# Side-chain swaps in a nanobody against a TonB-dependent receptor domain-containing protein

Target, a TonB-dependent receptor domain-containing protein from Enterobacteriaceae: MATEMELGWKWHSVNDNHMAEITLYQIDSKDVQGYVGVIGYQALSNMGDSRSRGIEYLWKSKLTPNHSISLGGMFNQSEFTSGEHKNKRPAYTPSYSSLISWEGLYGKEQKWSSRIAVRFNGPFYFNEQNNLEQGHYTVVDASISWHPTKQYELSIYAKNIGDALYRTYAFGNKAQLGNPREIGVQGSINF

Starting nanobody binder, numbered sequentially along the chain: EVQLVESGGGQVETGGSLRLSCQASGSILFIQFMAWFRQRPGKEREFVATIDIFDGATTYGSSVKGRFTISRDNAKSTVYLQMNSLKPEDTAVYYCYAKTHRGHSWGQGTQVTVSS

The predicted pose of the binder on its target:
Amino acid sequence: MATEMELGWKWHSVNDNHMAEITLYQIDSKDVQGYVGVIGYQALSNMGDSRSRGIEYLWKSKLTPNHSISLGGMFNQSEFTSGEHKNKRPAYTPSYSSLISWEGLYGKEQKWSSRIAVRFNGPFYFNEQNNLEQGHYTVVDASISWHPTKQYELSIYAKNIGDALYRTYAFGNKAQLGNPREIGVQGSINF
Amino acid sequence: EVQLVESGGGQVETGGSLRLSCQASGSILFIQFMAWFRQRPGKEREFVATIDIFDGATTYGSSVKGRFTISRDNAKSTVYLQMNSLKPEDTAVYYCYAKTHRGHSWGQGTQVTVSS
């Protein structure tokens, strides 16, 4: 059971080329369920009560007819308010996260496009004891796409261009890593 | 808030296949990862599979590894669970789960029944 309070603001420019949203929130939750155990055998366990509060934001702009940016993210303060882990931060809960992306259209009839996305992830803990931590990291993705018709798309992409090394899961001395740099080609057909 | 709606459950014979879907809506920009859990009759809810929404990294429970595949379609805000080589012990209610900075979200569950 959770009790939530929110206060939000939305804005659009007169020409609709720009928009922004900001949300302040506080959520008080009872009997929070959390993961316990090793990779492949995780089970849910009751962790006690918690409070989550922070700021969420979204900004989107069409800077020119051919170039757009978006920014979304959050800052978060979360802690258990009762139970064995009182005053500890819930596992897998970054203190901040942001995604910034840029999209461009190019060429005759705008049949070429590009996208760059940057994801900033703040530190988080892998357990409720708060004794195993992933530090902040940054991942950059990019792609170039060709749209010969509205039905067909061919893309060249690079994921995790900087080959950032980070853990997505850890328990004891075992860990799972985020995907390394990947470069590839993808085609799709839209009916 | 994030709302999760599962679909694709039903009845299938041993050795058969099913594909579950979970569509997310609401404040989906903040989902860190999504997962499937299941609750077998008389048992506690247990982990099945998870997928990181940004990089697609996956993890599986040992009883389903090699038989189940979790995948995503970020354009549709949907996560799938392809269940192959189904066994009677896979009979359970399957729940979709999403983790955000605000907390957890659960779907309503979808029943999967594997007959002998």

Every structure and outcome here is a model prediction, not an experimental result.

## F33Y+Y97T

The binder's F33 (CDR1) and Y97 (CDR3) both rest against target Y35. F33Y+Y97T is predicted to render the binder neither more nor less potent than the parent sequence, meaning the best design so far, which stays in place. Both new side chains only graze Y35, so close packing from these positions appears to have some slack.

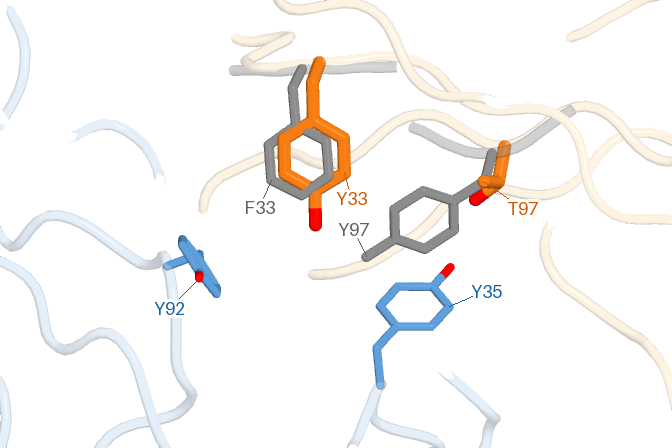
F33Y+Y97T beside target Y35 and Y92, with old side chains in gray, new ones in orange and target residues in blue. Each close-up shows one of several predicted models, with close polar atoms joined by dashes; some don't hold up in repeat predictions, and the text doesn't count them.

## F33L

This swap replaces the binder's F33 ring, which leans on target Y35, with a branched aliphatic side chain. With F33L, binding drops, per the model, and the swap is discarded. The binder can no longer be placed reliably. Since tyrosine is tolerated here, a flat aromatic ring probably matters more than hydrophobicity alone.

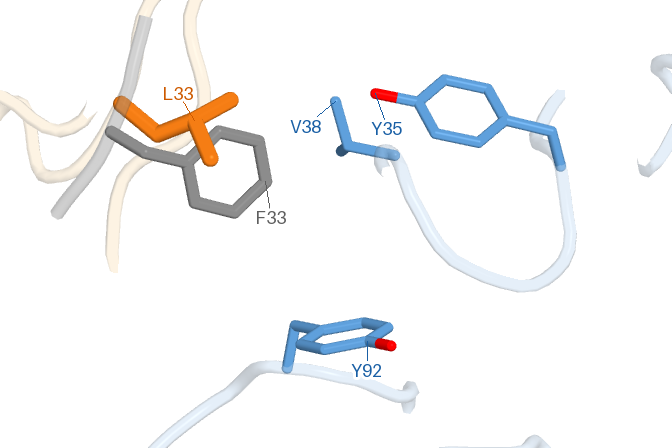
F33L with target Y35, V38 and Y92.

## L29D

The binder's L29, in CDR1, only brushes target L58. Binding of the L29D variant is expected to stay level with the parent sequence, which is retained. D29 finds no lasting partner, while binder F54 picks up a contact with target L99. The leucine at 29 seems to contribute little.

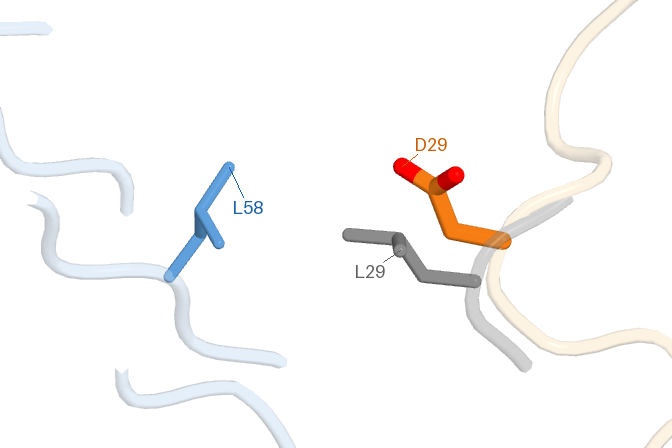
L29D near target L58.

## F30Y+F33Y+A35V

All three swaps fall in the binder's CDR1. F30 lies against target E56, G73 and M74, F33 meets target Y35, and A35 just reaches that same tyrosine. Per the model, binding after F30Y+F33Y+A35V moves sharply downward, and the set is rejected.

No dependable bound structure emerges. F33Y is tolerated alongside Y97T, so suspicion falls on the added hydroxyl at 30 or the added bulk at 35, though this variant cannot separate them.

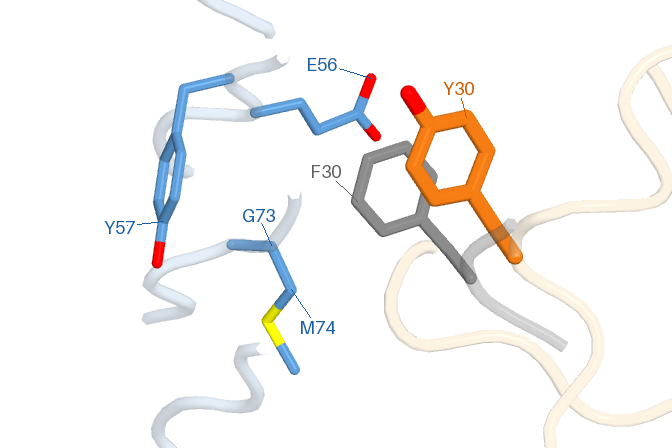
F30Y with target E56, Y57, G73 and M74.

## F30S+D55Q+H101Y

The binder's F30 covers target E56, G73 and M74, and its D55 (CDR2) hydrogen-bonds to target Y166 and N179. Its H101 (CDR3) bonds to target Y25 and E56 through the side chain and to S52 and N76 through the backbone. In terms of predicted binding, F30S+D55Q+H101Y is a step backward, so the parent sequence stands.

S30 retains only a faint contact with E56, and Q55 keeps N179 but loses Y166. Y101 shifts toward target M74, P94 and S97, bonding to S97 and N76, while binder Q32 leaves P94. Losing the ring at 30 is a plausible cost, but all three sites are disturbed.

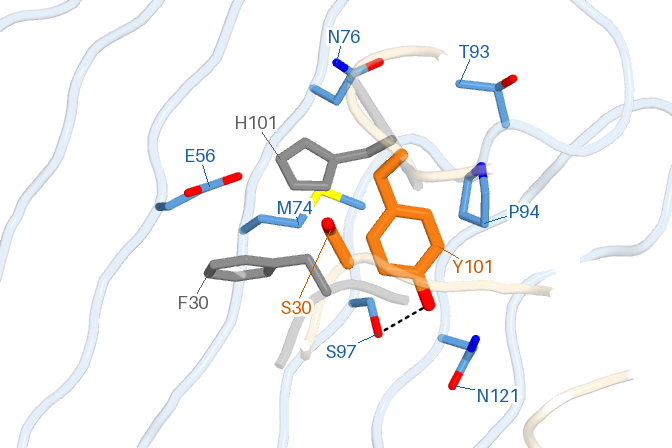
H101Y+F30S with target E56, M74, N76, P94 and S97.

## D55L+T59S+R102K

In the binder's CDR2, D55 bonds to target Y166 and N179, and T59 to target Q176. In CDR3, R102 forms salt bridges with target E4, E6 and E56 and lies along Y25 and I27. Compared with the parent sequence, the binder carrying D55L+T59S+R102K shows a large loss of predicted affinity and is set aside.

The model cannot settle on a complex. Leucine has no side-chain hydrogen bonds to offer, and lysine keeps the charge but lacks arginine's broad guanidinium group. Either could contribute, as could T59S.

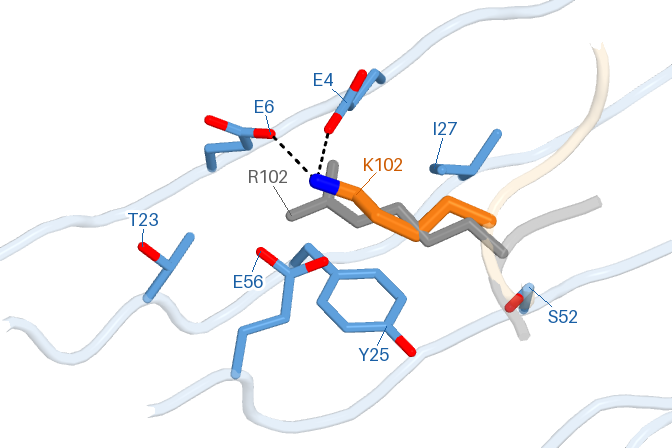
R102K with target E4, E6, Y25, I27 and E56.

## L29R

This swap puts a long, positive side chain where the binder's L29 skims target L58. L29R is predicted to render the binder more potent, and the variant becomes the parent sequence. R29 hydrogen-bonds to the backbone of target Y57. Arginine probably helps by reaching a backbone carbonyl with a donor group, which neither leucine nor aspartate can supply.

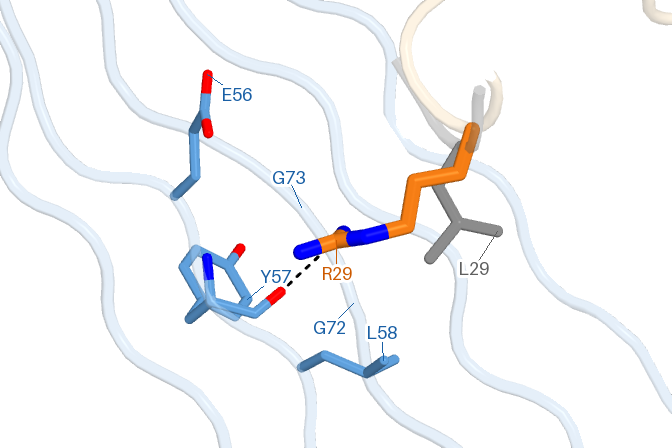
L29R with target E56, Y57 and L58.

## H104N

The binder's H104, in CDR3, sits at the fringe of target V32 and Q33. With H104N, modelled binding holds steady, and the swap is not adopted. N104 makes the same glancing contacts, as might be expected when one polar side chain replaces another at the edge of an interface.

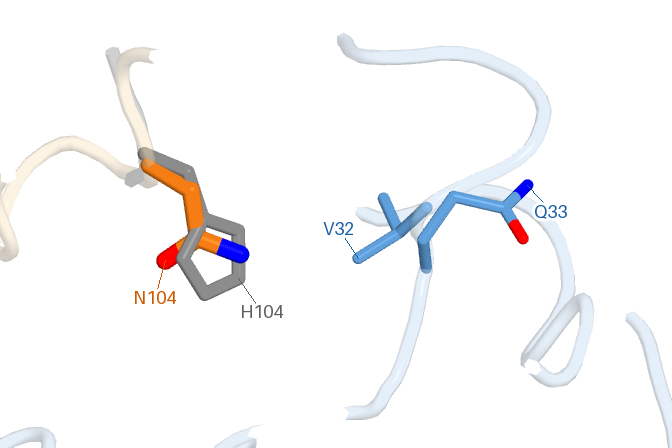
H104N beside target V32 and Q33.

## D55S+A57I

In the binder's CDR2, D55 bonds to target Y166 and N179, while A57 scarcely reaches target L177 and N179. Binding of the D55S+A57I variant is expected to increase over the parent sequence, and both swaps are carried forward.

S55 keeps only a backbone bond to N179, but I57 now nestles against target Q176, G178 and N179. Elsewhere, binder H104 gains a bond to the backbone of target Q33. The larger isoleucine may fill enough space to outweigh the lost aspartate bonds, although neither swap is tested alone.

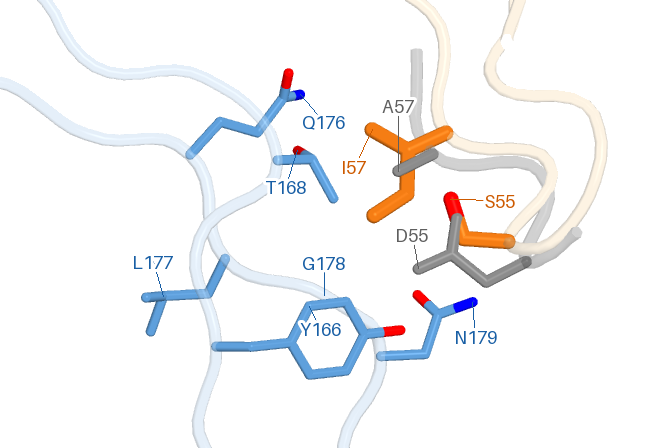
D55S+A57I with target Y166, Q176, G178 and N179.

## F54Q

The binder's F54, in CDR2, presses against target R119 and V139. Per the model, binding after F54Q moves neither up nor down, so phenylalanine stays. Q54 hydrogen-bonds to R119, suggesting that a polar bond to this arginine roughly makes up for the lost ring packing.

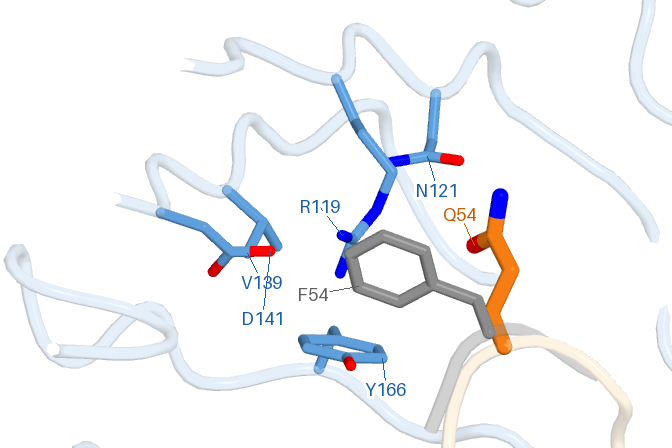
F54Q with target R119, V139 and Y166.

## F30V+D52N

The binder's F30 sits over target E56, G73 and M74, while its D52 (CDR2) has marginal contact with target T168. In terms of predicted binding, F30V+D52N is a long step backward, and neither swap is kept.

V30 holds no stable contact, and N52 remains marginal. Binder R29, Q32 and H104 lose their bonds to the target backbone, despite new contacts from binder F33 to target Y92 and binder R102 to target S52. Valine is probably too short to cover the surface beside G73, though removing the charge at 52 may also matter.

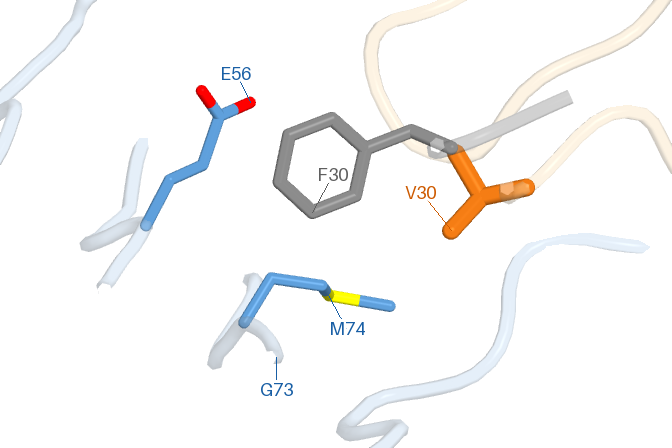
F30V with target E56, G73 and M74.

## K99L+R102F

The binder's K99, in CDR3, lies along target Y92 and bonds to its backbone and to T93. Binder R102 pairs with target E4, E6 and E56. Compared with the parent sequence, the binder carrying K99L+R102F shows a steep loss of computed affinity and is dropped.

Its placement on the target becomes uncertain. Both swaps trade a charged hydrogen-bond donor for a hydrophobic group, which likely leaves polar target groups without partners.

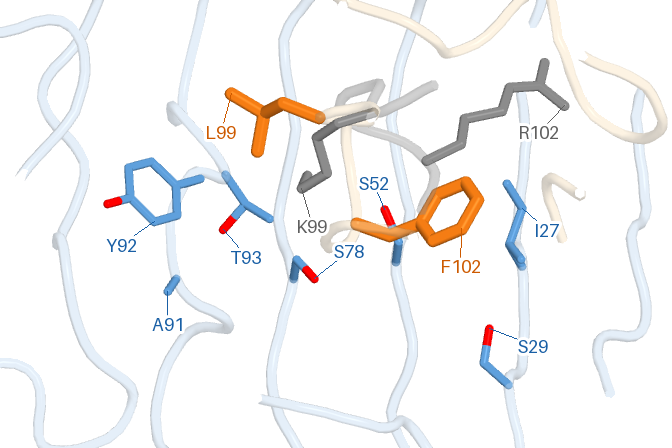
R102F+K99L with target I27, S52, A91, Y92 and T93.

## T58I

In the current parent sequence, binder T58 (CDR2) makes only slight contact with target Q176. T58I is predicted to render the binder neither more nor less potent, and threonine is retained. I58 is equally peripheral, and binder H104 loses its bond to target Q33 at no evident cost. This side chain appears to have little role in the interface.

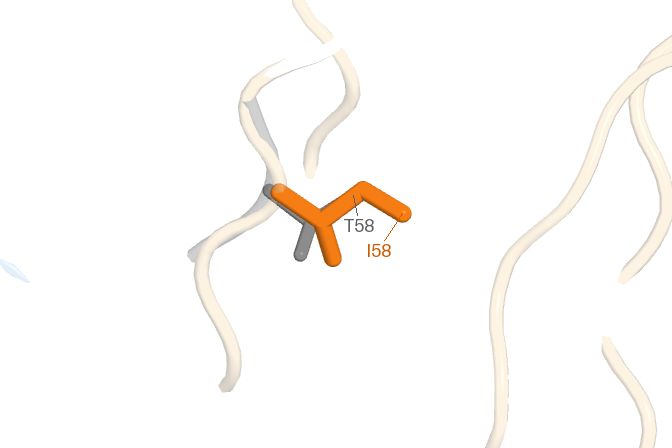
T58I, with no target residue close enough to be drawn.

## R102N

The binder's R102 stretches along target Y25 and I27 and salt-bridges E4, E6 and E56. With R102N alone, binding drops steeply, per the model, and the parent sequence is unchanged.

No trustworthy complex is predicted. This single swap isolates the importance of R102: a short, neutral amide presumably can neither reach the glutamates nor offset their charge. That fits the large predicted losses in the variants containing lysine or phenylalanine here.

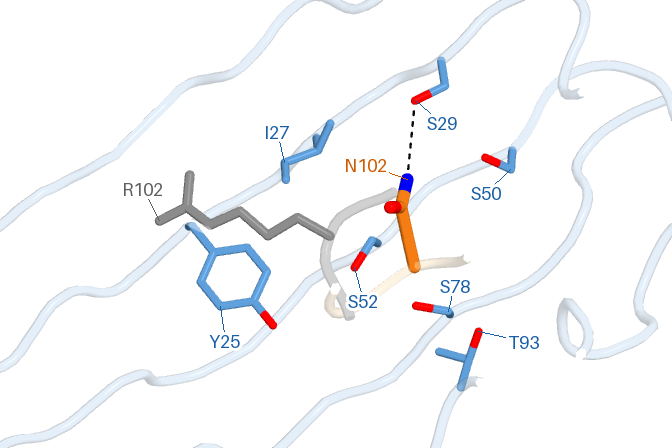
R102N with target Y25, I27, S52 and T93.

## H104L

The binder's H104 now hydrogen-bonds to the backbone of target Q33. Binding of the H104L variant is expected to stay level with the parent sequence, so histidine remains. L104 rests against Q33 without the bond. Together with H104N, this suggests that the position accepts polar and nonpolar side chains alike.

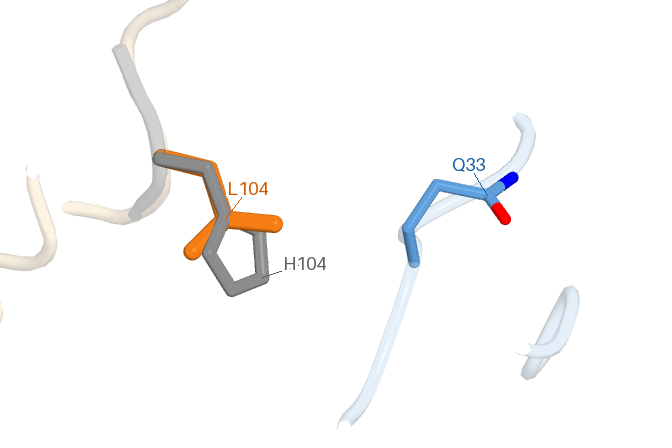
H104L beside target Q33.

## S55D+H101P+H104N

The binder's S55 has a backbone bond to target N179, and its H104 bonds to the backbone of target Q33. Binder H101 contacts target Y25, E56, M74 and N76, bonding to E56 and, through its backbone, to S52 and N76. Per the model, binding after S55D+H101P+H104N moves upward, and this variant becomes the parent sequence.

The restored D55 regains target Y166 and fits closely against G178 and N179. P101 gives up Y25 and E56 but keeps M74, N76 and the backbone bonds, adding one to target S78. N104 preserves the Q33 bond. Nearby, binder F33 gains target Y92, binder K99 moves its backbone-directed bond from Y92 to A91, and binder Q32 loses its bond to Y92.

Proline may stiffen CDR3 in a useful shape, and aspartate may complement I57. H104N is neutral in an earlier background, but the gain cannot be assigned to any one swap.

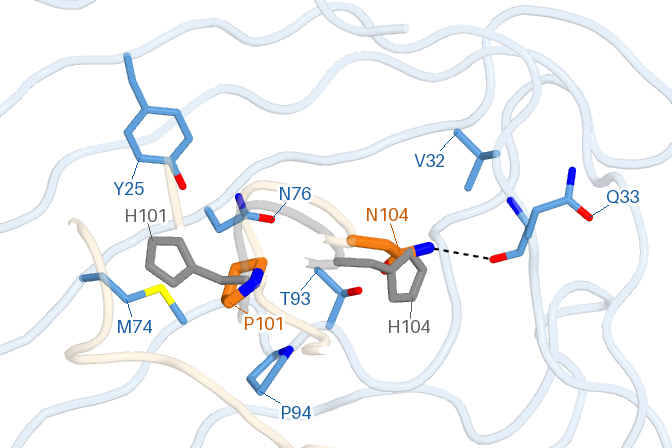
H101P+H104N with target Q33, M74, N76 and P94.

## The best design and what the target wants

The best design carries L29R+A57I+H101P+H104N, with D55 back as it began. It is predicted to bind far better than the starting nanobody, with a confidently modelled interface.

Final sequence: EVQLVESGGGQVETGGSLRLSCQASGSIRFIQFMAWFRQRPGKEREFVATIDIFDGITTYGSSVKGRFTISRDNAKSTVYLQMNSLKPEDTAVYYCYAKTPRGNSWGQGTQVTVSS

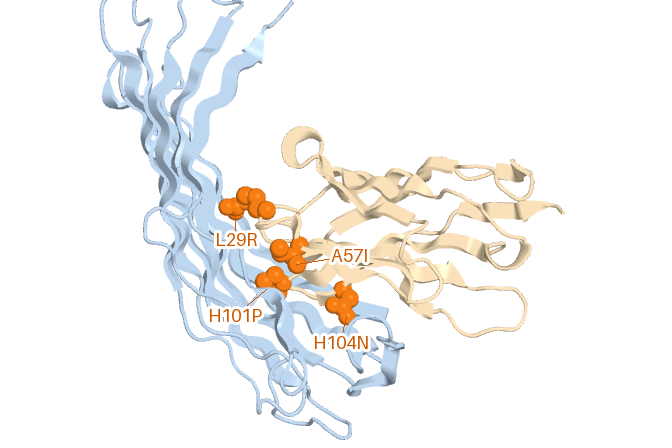
The final complex, with the target in pale blue, the binder in pale orange and side chains that differ from the start as orange spheres.

Most clearly, the predictions favor arginine at binder position 102, facing target E4, E6 and E56. They also favor phenylalanine at 30 over target G73 and M74, an aromatic ring at 33 beside target Y35, and arginine at 29 to reach the backbone of target Y57.

On evidence from combined swaps, they favor isoleucine at binder 57 near target Q176, aspartate at 55 for target Y166 and N179, lysine at 99 beside target A91 and Y92, and proline at 101 against target M74 and N76. The binder's framework also contributes, with F37 and W106 against target L44 and S62 against G40 and Y41, but no variant tests these.

Binder positions 54, 58, 97 and 104 tolerate the swaps tried. The predictions argue against replacing R102 or putting leucine at 33. Changes at 30 also look risky: every variant with one is predicted to bind worse, although each carries other swaps too.